# Substitutions in an antibody against a DUF1330 protein

An arginine projects from a helix of the target, a DUF1330 domain-containing protein from a Gammaproteobacteria bacterium, into a cluster of acidic side chains on an antibody Fv. All structures and binding changes described here come from computational prediction rather than experiment.

Target: MSILLVAIMQVKDGEKLAEYRKVVGPMVRARGGELVVKAKKQEDLKGISDDGDLLIFRFADEATFRSWWDSPEYAELIPLRDAGSSGVFTLYTE

Starting antibody: VH: QVQLVQSGAEVKKTGSSVKVSCKASGYNFNTLIIHWVRQAPGQALEWMGHFNPFLSIAKYNDKFKGRVTLTVDRSMSTAYMELSSLRSEDTAMYYCKTDILLGDYWGQGTMVTVSS VL: DIVMTQSPDSLAVSLGERATINCKSSQSLYSSEDEANALTWYQQKPGQPPKLLIYWADSRASGVPDRFSGSGSGTDFTLTISSLQAEDVAVYYCQNFTEQSYTFGQGTKVEIK

Co-folded model of the target and the binder:
């Protein structure tokens, strides 16, 4: 079953976030992950959602997602991610 | 601290094959995309292909497709480049290197000399 | 395949003066996903493997002196050495790293005038 990682991210430091994205993008693609949505929030139509940029990545299965998410290589990037951004990450099954 | 150590120089006859090894250390090999690049004496760098061990997928420069085979041995953390049907113009220094987004790590090079 | 064309083929520059190397690709190297241009600059000295200088067109690699800078976008890129030093005598290569192609330019030899 395909896995969707849904991220809503706010920019704290644009330079650090750009640095993070330049490394993470290739890292995810090297494992077959795919960025399927990149969008900006326009408005809330019902209820209140988090502000920020929407990113959705698709992975073939949970094992593939975990091979990246739980990797020591990704763990090393978490300080850069958190210096550059804040937000929420949510995992969905398709 | 990725280190790439290649096999030694080869002298080959035209029409034969050569297999160059590239042993990697200092990183998780299964996530390490290895590129192969050659340089004939006095000539420009030429990309031959790369192997993604996580996906078990090779990609080749069309110029070499059909003569180049890229493989890995995960238990030995070693990448291999095999070039078949050798020609005199295949005389070159052959390098393995990491994908640029892991940093700038090159093997020491393997000289392959092809003569009739 | 993406064709990478460098100019000039060779360049002689006085010590302390600016060296400018151009690289043109046959199609755009811009990645909308990465919001950056998939272009690398390498320095190669005789008898050595190439050394990474610049990646993503304008990002200096670790340990590379500030006098090296990259600029440009799309199909047109420039490597600048702001004040040429003796140790900068080398051949310089651009390379695209789009997932469709990883081709090199033909190289530019930089010498002291």
């Amino acid at each position: 079953m395909s896995i969707l990682l849904v991220a809503i991210m706010q920019v704290k430091d644009g330079e650090k976030l750009a640095e993070y994205r330049k490394v993470v993008g290739p890292m995810v693609r090297a494992r077959g992950g795919e960025l399927v949505v990149k969008a900006k929030k326009q408005e809330d139509l019902k209820g209140i959602s988090d502000d920020g940029d929407l990113l959705i990545f698709r992975f073939a299965d949970e094992a593939t997602f975990r091979s990246w998410w739980d990797s020591p290589e990704y763990a090393e990037l978490i300080p850069l991610r958190d210096a550059g951004s804040s937000g929420v990450f949510t995992l969905y099954t398709e | 601290q990725v280190q790439l150590v290649q096999s030694g120089a080869e002298v080959k006859k035209t029409g034969s094959s050569v297999k160059v090894s590239c042993k990697a250390s200092g990183y998780n090999f299964n996530t390490l995309i290895i590129h192969w690049v050659r340089q004939a004496p006095g000539q420009a760098l030429e990309w031959m292909g790369h192997f993604n061990p996580f996906l078990s997928i090779a990609k080749y420069n069309d110029k070499f497709k059909g003569r180049v085979t890229l493989t890995v041995d995960r238990s030995m953390s070693t990448a291999y480049m095999e070039l078949s049907s050798l020609r005199s113009e295949d005389t070159a220094m052959y390098y393995c290197k990491t994908d640029i987004l892991l940093g700038d790590y090159w093997g020491q090079g393997t000289m392959v000399t092809v003569s009739s | 395949d993406i064709v990478m064309t460098q100019s000039p083929d060779s360049l002689a520059v006085s010590l302390g003066e600016r060296a400018t190397i151009n690289c043109k690709s046959s199609q755009s190297l811009y990645s909308s996903e990465d919001e950056a241009n998939a272009l690398t600059w390498y320095q190669q000295k005789p008898g050595q493997p190439p050394k990474l200088l610049i990646y993503w067109a304008d990002s200096r690699a670790s340990g590379v002196p500030d006098r090296f800078s990259g600029s440009g976008s799309g199909t047109d890129f420039t490597l600048t050495i702001s004040s040429l030093q003796a140790e900068d005598v080398a051949v310089y290569y651009c390379q695209n790293f789009t997932e469709q192609s990883y081709t090199f330019g033909q190289g530019t030899k930089v010498e002291i005038k």

Antibody residues are marked HC (heavy chain) or LC (light chain) and numbered sequentially along each chain; unmarked residues belong to the target. The arginine is Arg29, which forms salt bridges with LC Glu33, LC Asp34 and LC Glu99. Each mutant is made from and compared with the running best, initially the starting antibody.

## HC L55P

HC Leu55, in CDR-H2, rests against Arg31 and Gly32, where a target helix gives way to a loop. Proline is predicted to destabilize the complex greatly. The mutant cannot be docked reliably; proline may both shorten the side chain's reach and strain the CDR backbone.

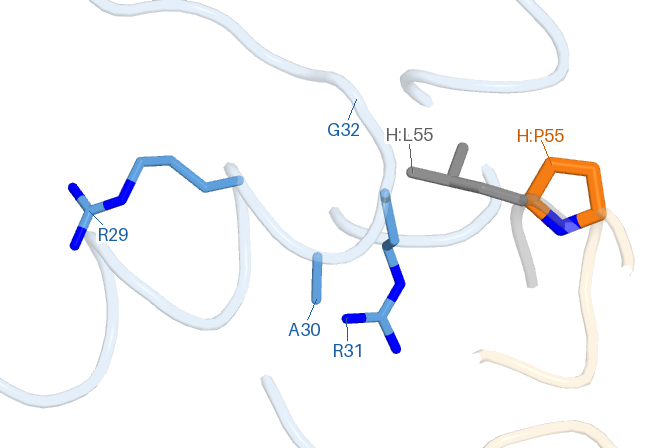
HC L55P overlaid on the earlier pose near Arg31 and Gly32, with the old side chain gray, the new one orange and target residues blue. Only one of the repeated predictions is pictured each time, with dashes for its possible hydrogen bonds; the text goes by what most predictions agree on, which may be fewer bonds.

## HC F54S

The neighboring HC Phe54 lies against Arg31, Thr64 and Ser67. With serine, predicted binding is sharply reduced. No dependable pose emerges, plausibly because a small polar group cannot cover the surface that the ring spans.

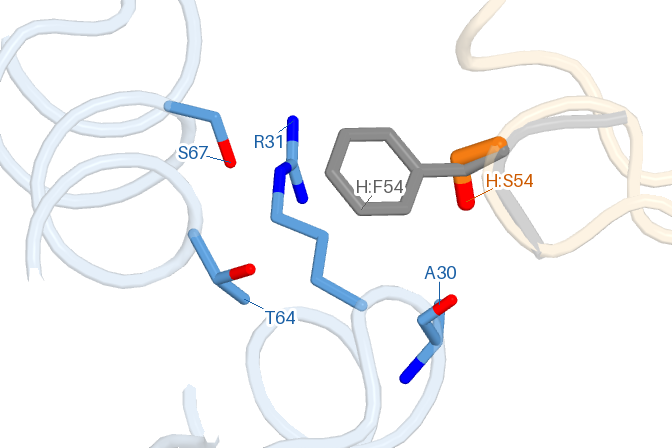
HC F54S overlaid on the earlier pose near Arg31, Thr64 and Ser67.

## LC E35G

LC Glu35, in CDR-L1, forms a salt bridge with Lys38 on a target strand. Glycine is predicted to impair binding severely. The binding mode becomes uncertain, probably because glycine removes the charge pair and loosens the loop.

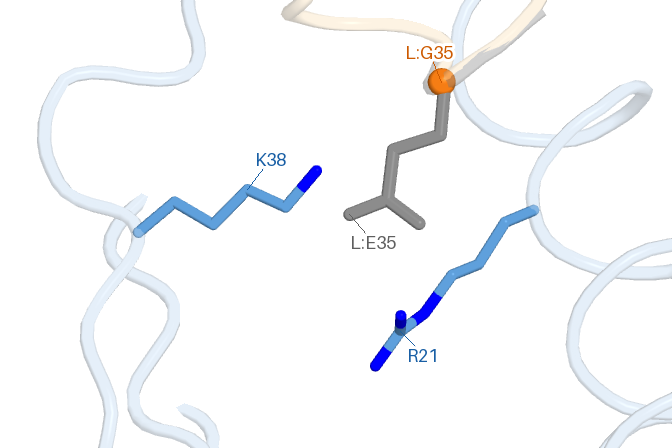
LC E35G overlaid on the earlier pose near Arg21 and Lys38.

## LC S59G

LC Ser59, in CDR-L2, only grazes Lys22. Glycine is predicted to destabilize the complex markedly, and the pose is left unresolved. So light a contact hardly explains this, although added backbone flexibility might.

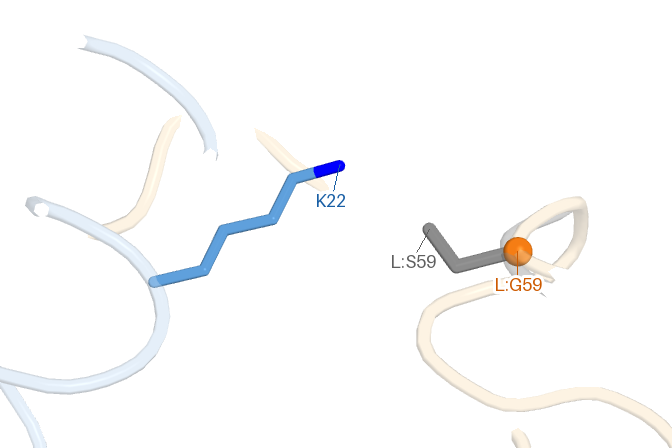
LC S59G overlaid on the earlier pose near Lys22.

## LC D34G

LC Asp34 belongs to the acidic cluster around Arg29. Predicted binding is reduced with glycine. The model finds no reliable arrangement, which suggests that the neighboring carboxylates cannot fully make up for this aspartate.

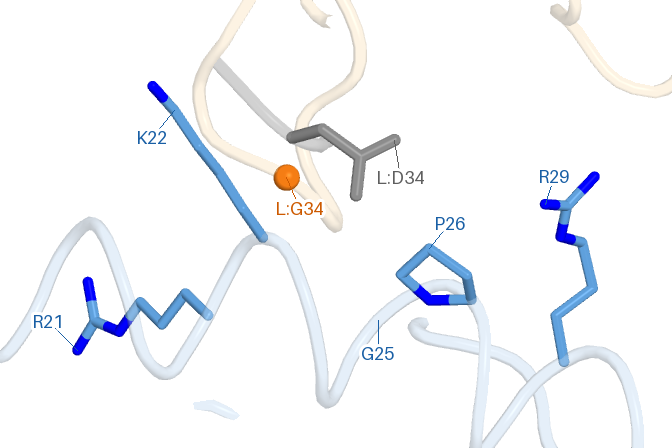
LC D34G near Lys22, Pro26 and Arg29.

## LC D58N

LC Asp58, in CDR-L2, brushes Lys22. Asparagine leaves predicted binding essentially unchanged. It brushes the same lysine, while HC Leu101 picks up a contact with Met27. The charge seems to matter little at this stage, and the aspartate is retained.

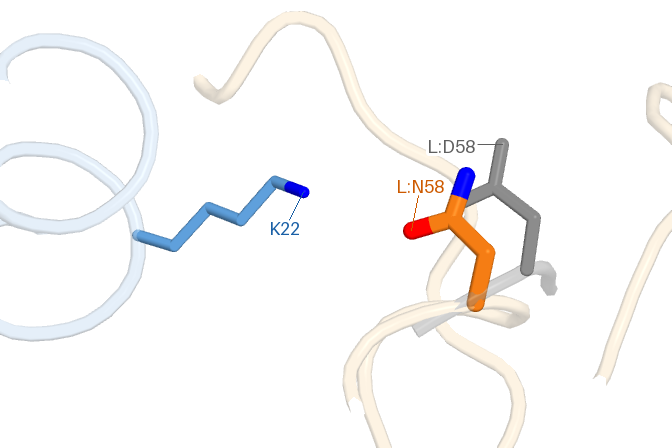
LC D58N beside Lys22.

## HC F54H

Histidine now replaces the HC Phe54 ring that meets Arg31, Thr64 and Ser67. This is predicted to impair binding greatly. No trustworthy pose results. Taken with serine, the result implies that the site prefers a large nonpolar ring to a smaller, polar group, even an aromatic one.

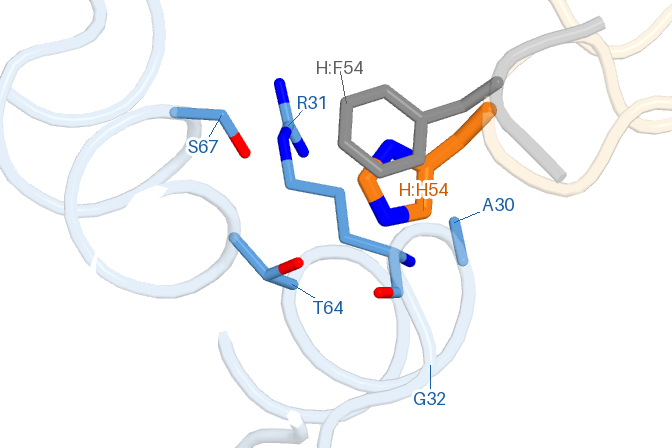
HC F54H overlaid on the earlier pose near Arg31, Thr64 and Ser67.

## HC Y27L + LC S32T

HC Tyr27, in CDR-H1, leans on Glu73, and the backbone of LC Ser32 hydrogen-bonds to Lys38. Together the substitutions are predicted to destabilize the complex. Its geometry is uncertain, and the cause could be the lost ring, the branched threonine disturbing CDR-L1, or both.

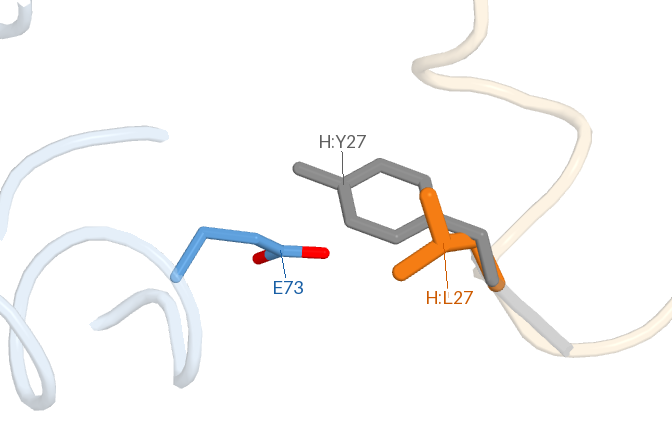
HC Y27L overlaid on the earlier pose near Glu73.

## HC I33V

HC Ile33, in CDR-H1, makes marginal contact with Ala30. With valine, one methylene smaller, predicted binding is strongly reduced. The mutant has no well-defined pose. The original contact does not account for such a loss; perhaps isoleucine also supports the adjacent loops.

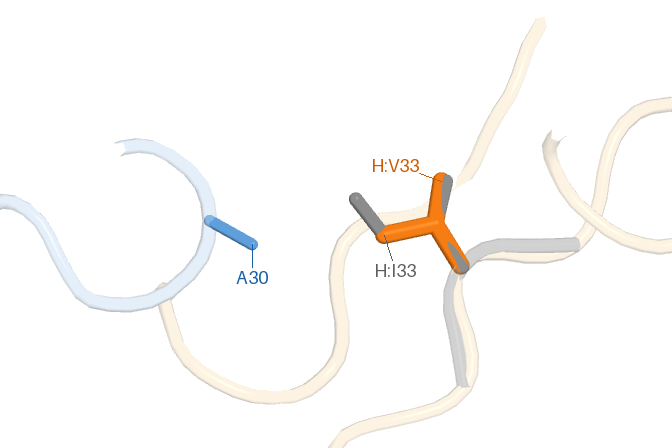
HC I33V overlaid on the earlier pose near Ala30.

## HC N52D

HC Asn52, in CDR-H2, hydrogen-bonds to the backbone of Ala30. Aspartate is predicted to impair binding severely, and no convincing pose is found. The amide probably donates its bond to a carbonyl at the end of the helix, which a carboxylate cannot do. The starting antibody is still the running best.

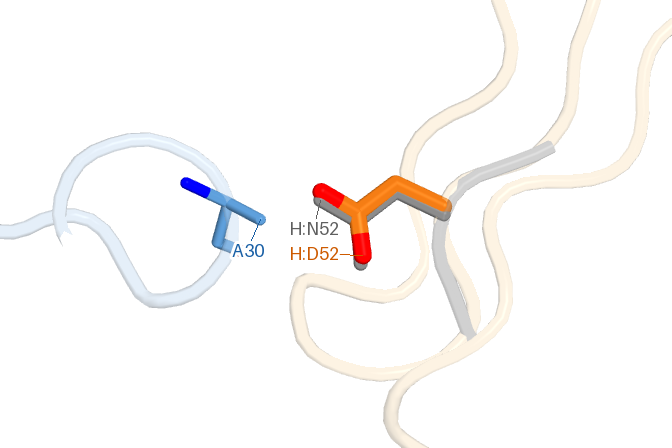
HC N52D overlaid on the earlier pose near Ala30.

## HC L102W

HC Leu102, in CDR-H3, has no persistent contact with the target. Tryptophan is predicted to stabilize the complex, and this mutant becomes the running best. The indole just reaches Ala30. Its bulk may fill spare room, though that faint contact is an incomplete explanation.

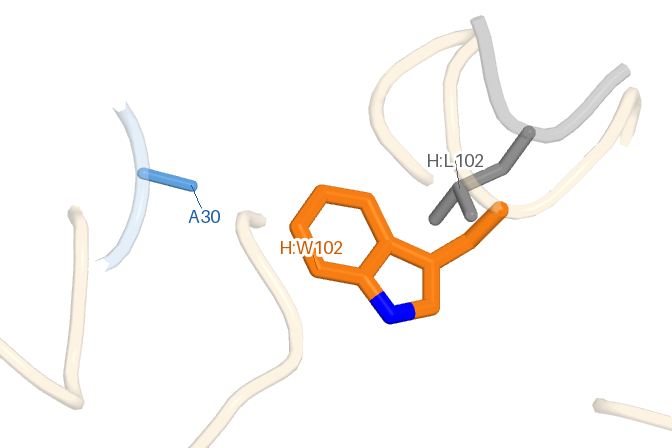
HC L102W near Ala30.

## HC W102L + LC E99D

HC Trp102, which grazes Ala30, reverts to leucine, while LC Glu99, packed against and salt-bridged to Arg29, is shortened to aspartate. Predicted binding is reduced, so neither substitution is kept. The leucine again makes no lasting contact, the aspartate only skims Arg29, and HC Leu55 leaves Arg31. Losing tryptophan could suffice, so the cost of the shorter acid is unknown.

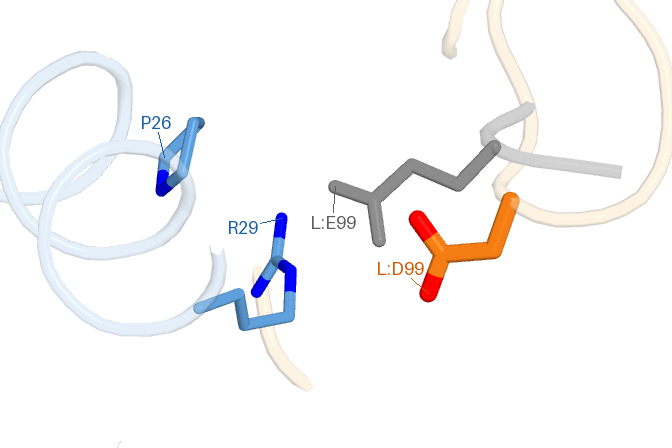
LC E99D near Pro26 and Arg29.

## HC G103H

HC Gly103, next to the tryptophan, makes no stable target contact. Histidine is predicted to improve binding and joins the running best. It forms no stable contact either, but HC Trp102 now hydrogen-bonds to the Lys22 backbone and lies against Val23, and HC Leu101 shifts from Pro26 to Glu73. The salt bridge from LC Glu99 to Arg29 disappears, as does the contact of LC Ala36 with Lys22. Replacing the flexible glycine probably reshapes CDR-H3 and seats the indole better.

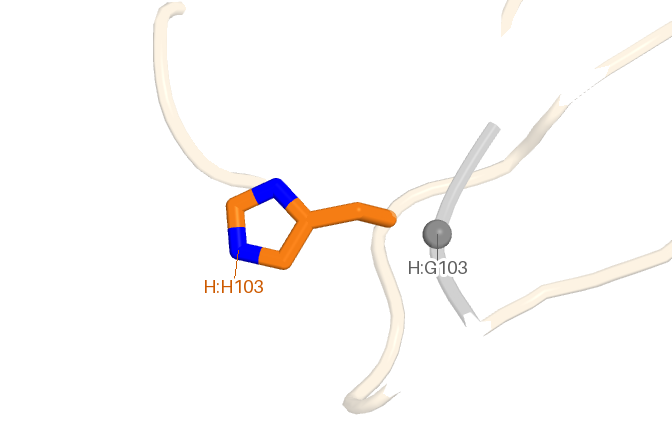
HC G103H, with no target residue close enough to draw.

## HC L55F

HC Leu55, against Arg31 and Gly32, is enlarged to phenylalanine. Predicted binding is greatly reduced, and the leucine stays. The ring meets the same residues, and HC Thr31 gains contact with Arg31, so the contacts do not explain the loss. With proline also disfavored, the position may need leucine's particular size and flexibility.

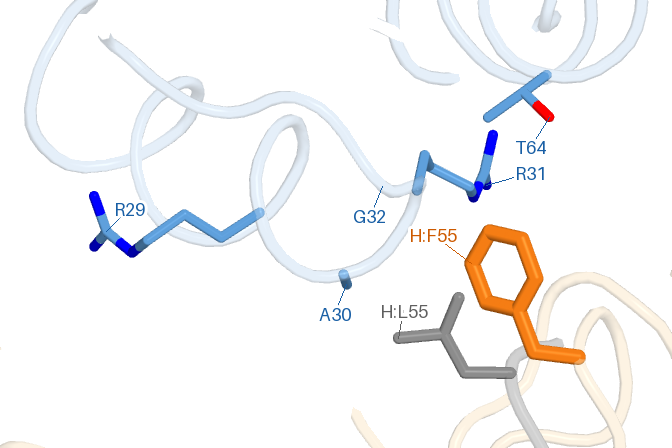
HC L55F near Arg31, Gly32 and Thr64.

## HC W102L + LC E35D

HC Trp102, now engaging Lys22 and Val23, reverts to leucine, and aspartate replaces LC Glu35, the partner of Lys38. The pair is predicted to destabilize the complex and is discarded. Neither new residue holds a target contact. HC Phe54 slips from Thr64 and Ser67 toward Ala30, HC Ile33 leaves Ala30, and HC Leu101 and LC Ala36 regain Pro26 and Lys22, respectively. Both side chains seem to lack reach, but their effects cannot be separated.

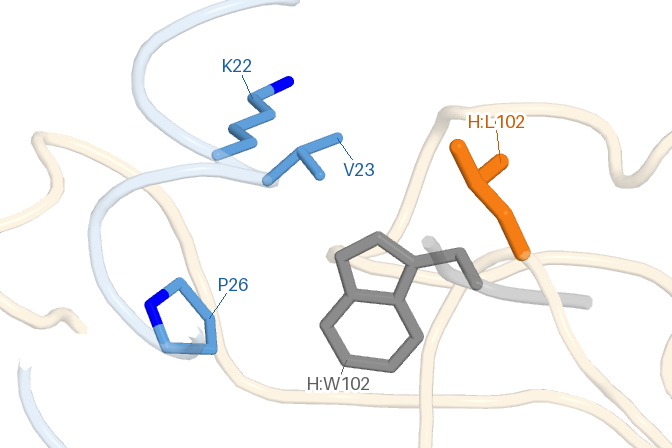
HC W102L near Lys22, Val23 and Pro26.

## HC P53V + HC D104E

Neither HC Pro53, in CDR-H2, nor HC Asp104, in CDR-H3, contacts the target consistently. With both replaced, predicted binding is improved, and the mutant becomes the running best. The new residues also make no lasting contact. HC Thr31 gains Arg31 as HC Leu55 loses it, and HC Leu101 leaves Glu73. An indirect effect on loop shape is plausible, but neither substitution can be credited alone.

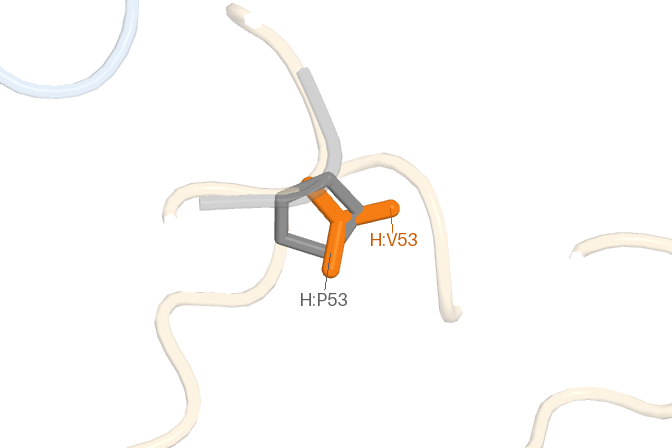
HC P53V, with no target residue close enough to draw.

## The resulting antibody

The best design carries HC P53V + L102W + G103H + D104E, with the LC unaltered. It is predicted to bind far better than the starting antibody, through a confidently modelled interface.

Final antibody: VH: QVQLVQSGAEVKKTGSSVKVSCKASGYNFNTLIIHWVRQAPGQALEWMGHFNVFLSIAKYNDKFKGRVTLTVDRSMSTAYMELSSLRSEDTAMYYCKTDILWHEYWGQGTMVTVSS VL: DIVMTQSPDSLAVSLGERATINCKSSQSLYSSEDEANALTWYQQKPGQPPKLLIYWADSRASGVPDRFSGSGSGTDFTLTISSLQAEDVAVYYCQNFTEQSYTFGQGTKVEIK

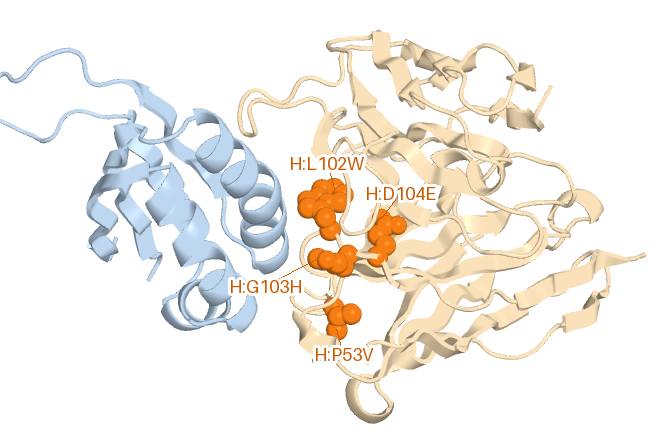
The final complex, with the target pale blue, the antibody pale orange and the substituted side chains as orange spheres.

## What the target asks of a binder

The predictions favor acidic side chains facing the target's basic patch. In the final model, LC Glu33 and LC Asp34 pair with Arg29, LC Glu35 with Arg21 and Lys38, and LC Asp58 with Lys22, although that last charge appeared dispensable earlier. LC Trp56 and LC Ser59 also hydrogen-bond to Lys22.

Around Ala30, Arg31 and Gly32, they favor a hydrogen-bond donor at HC 52, a nonpolar ring at HC 54, isoleucine at HC 33 and leucine at HC 55. HC Tyr27 engages Glu73. Beside Lys22 and Val23, the preference is for tryptophan at HC 102, apparently helped by histidine at HC 103.

The predictions argue against glycine at LC 34, 35 or 59, aspartate at HC 52, smaller polar residues at HC 54, and proline or phenylalanine at HC 55. Even trimming HC Ile33 to valine is costly. The predicted gains all come from loop positions that initially had no stable contact with the target.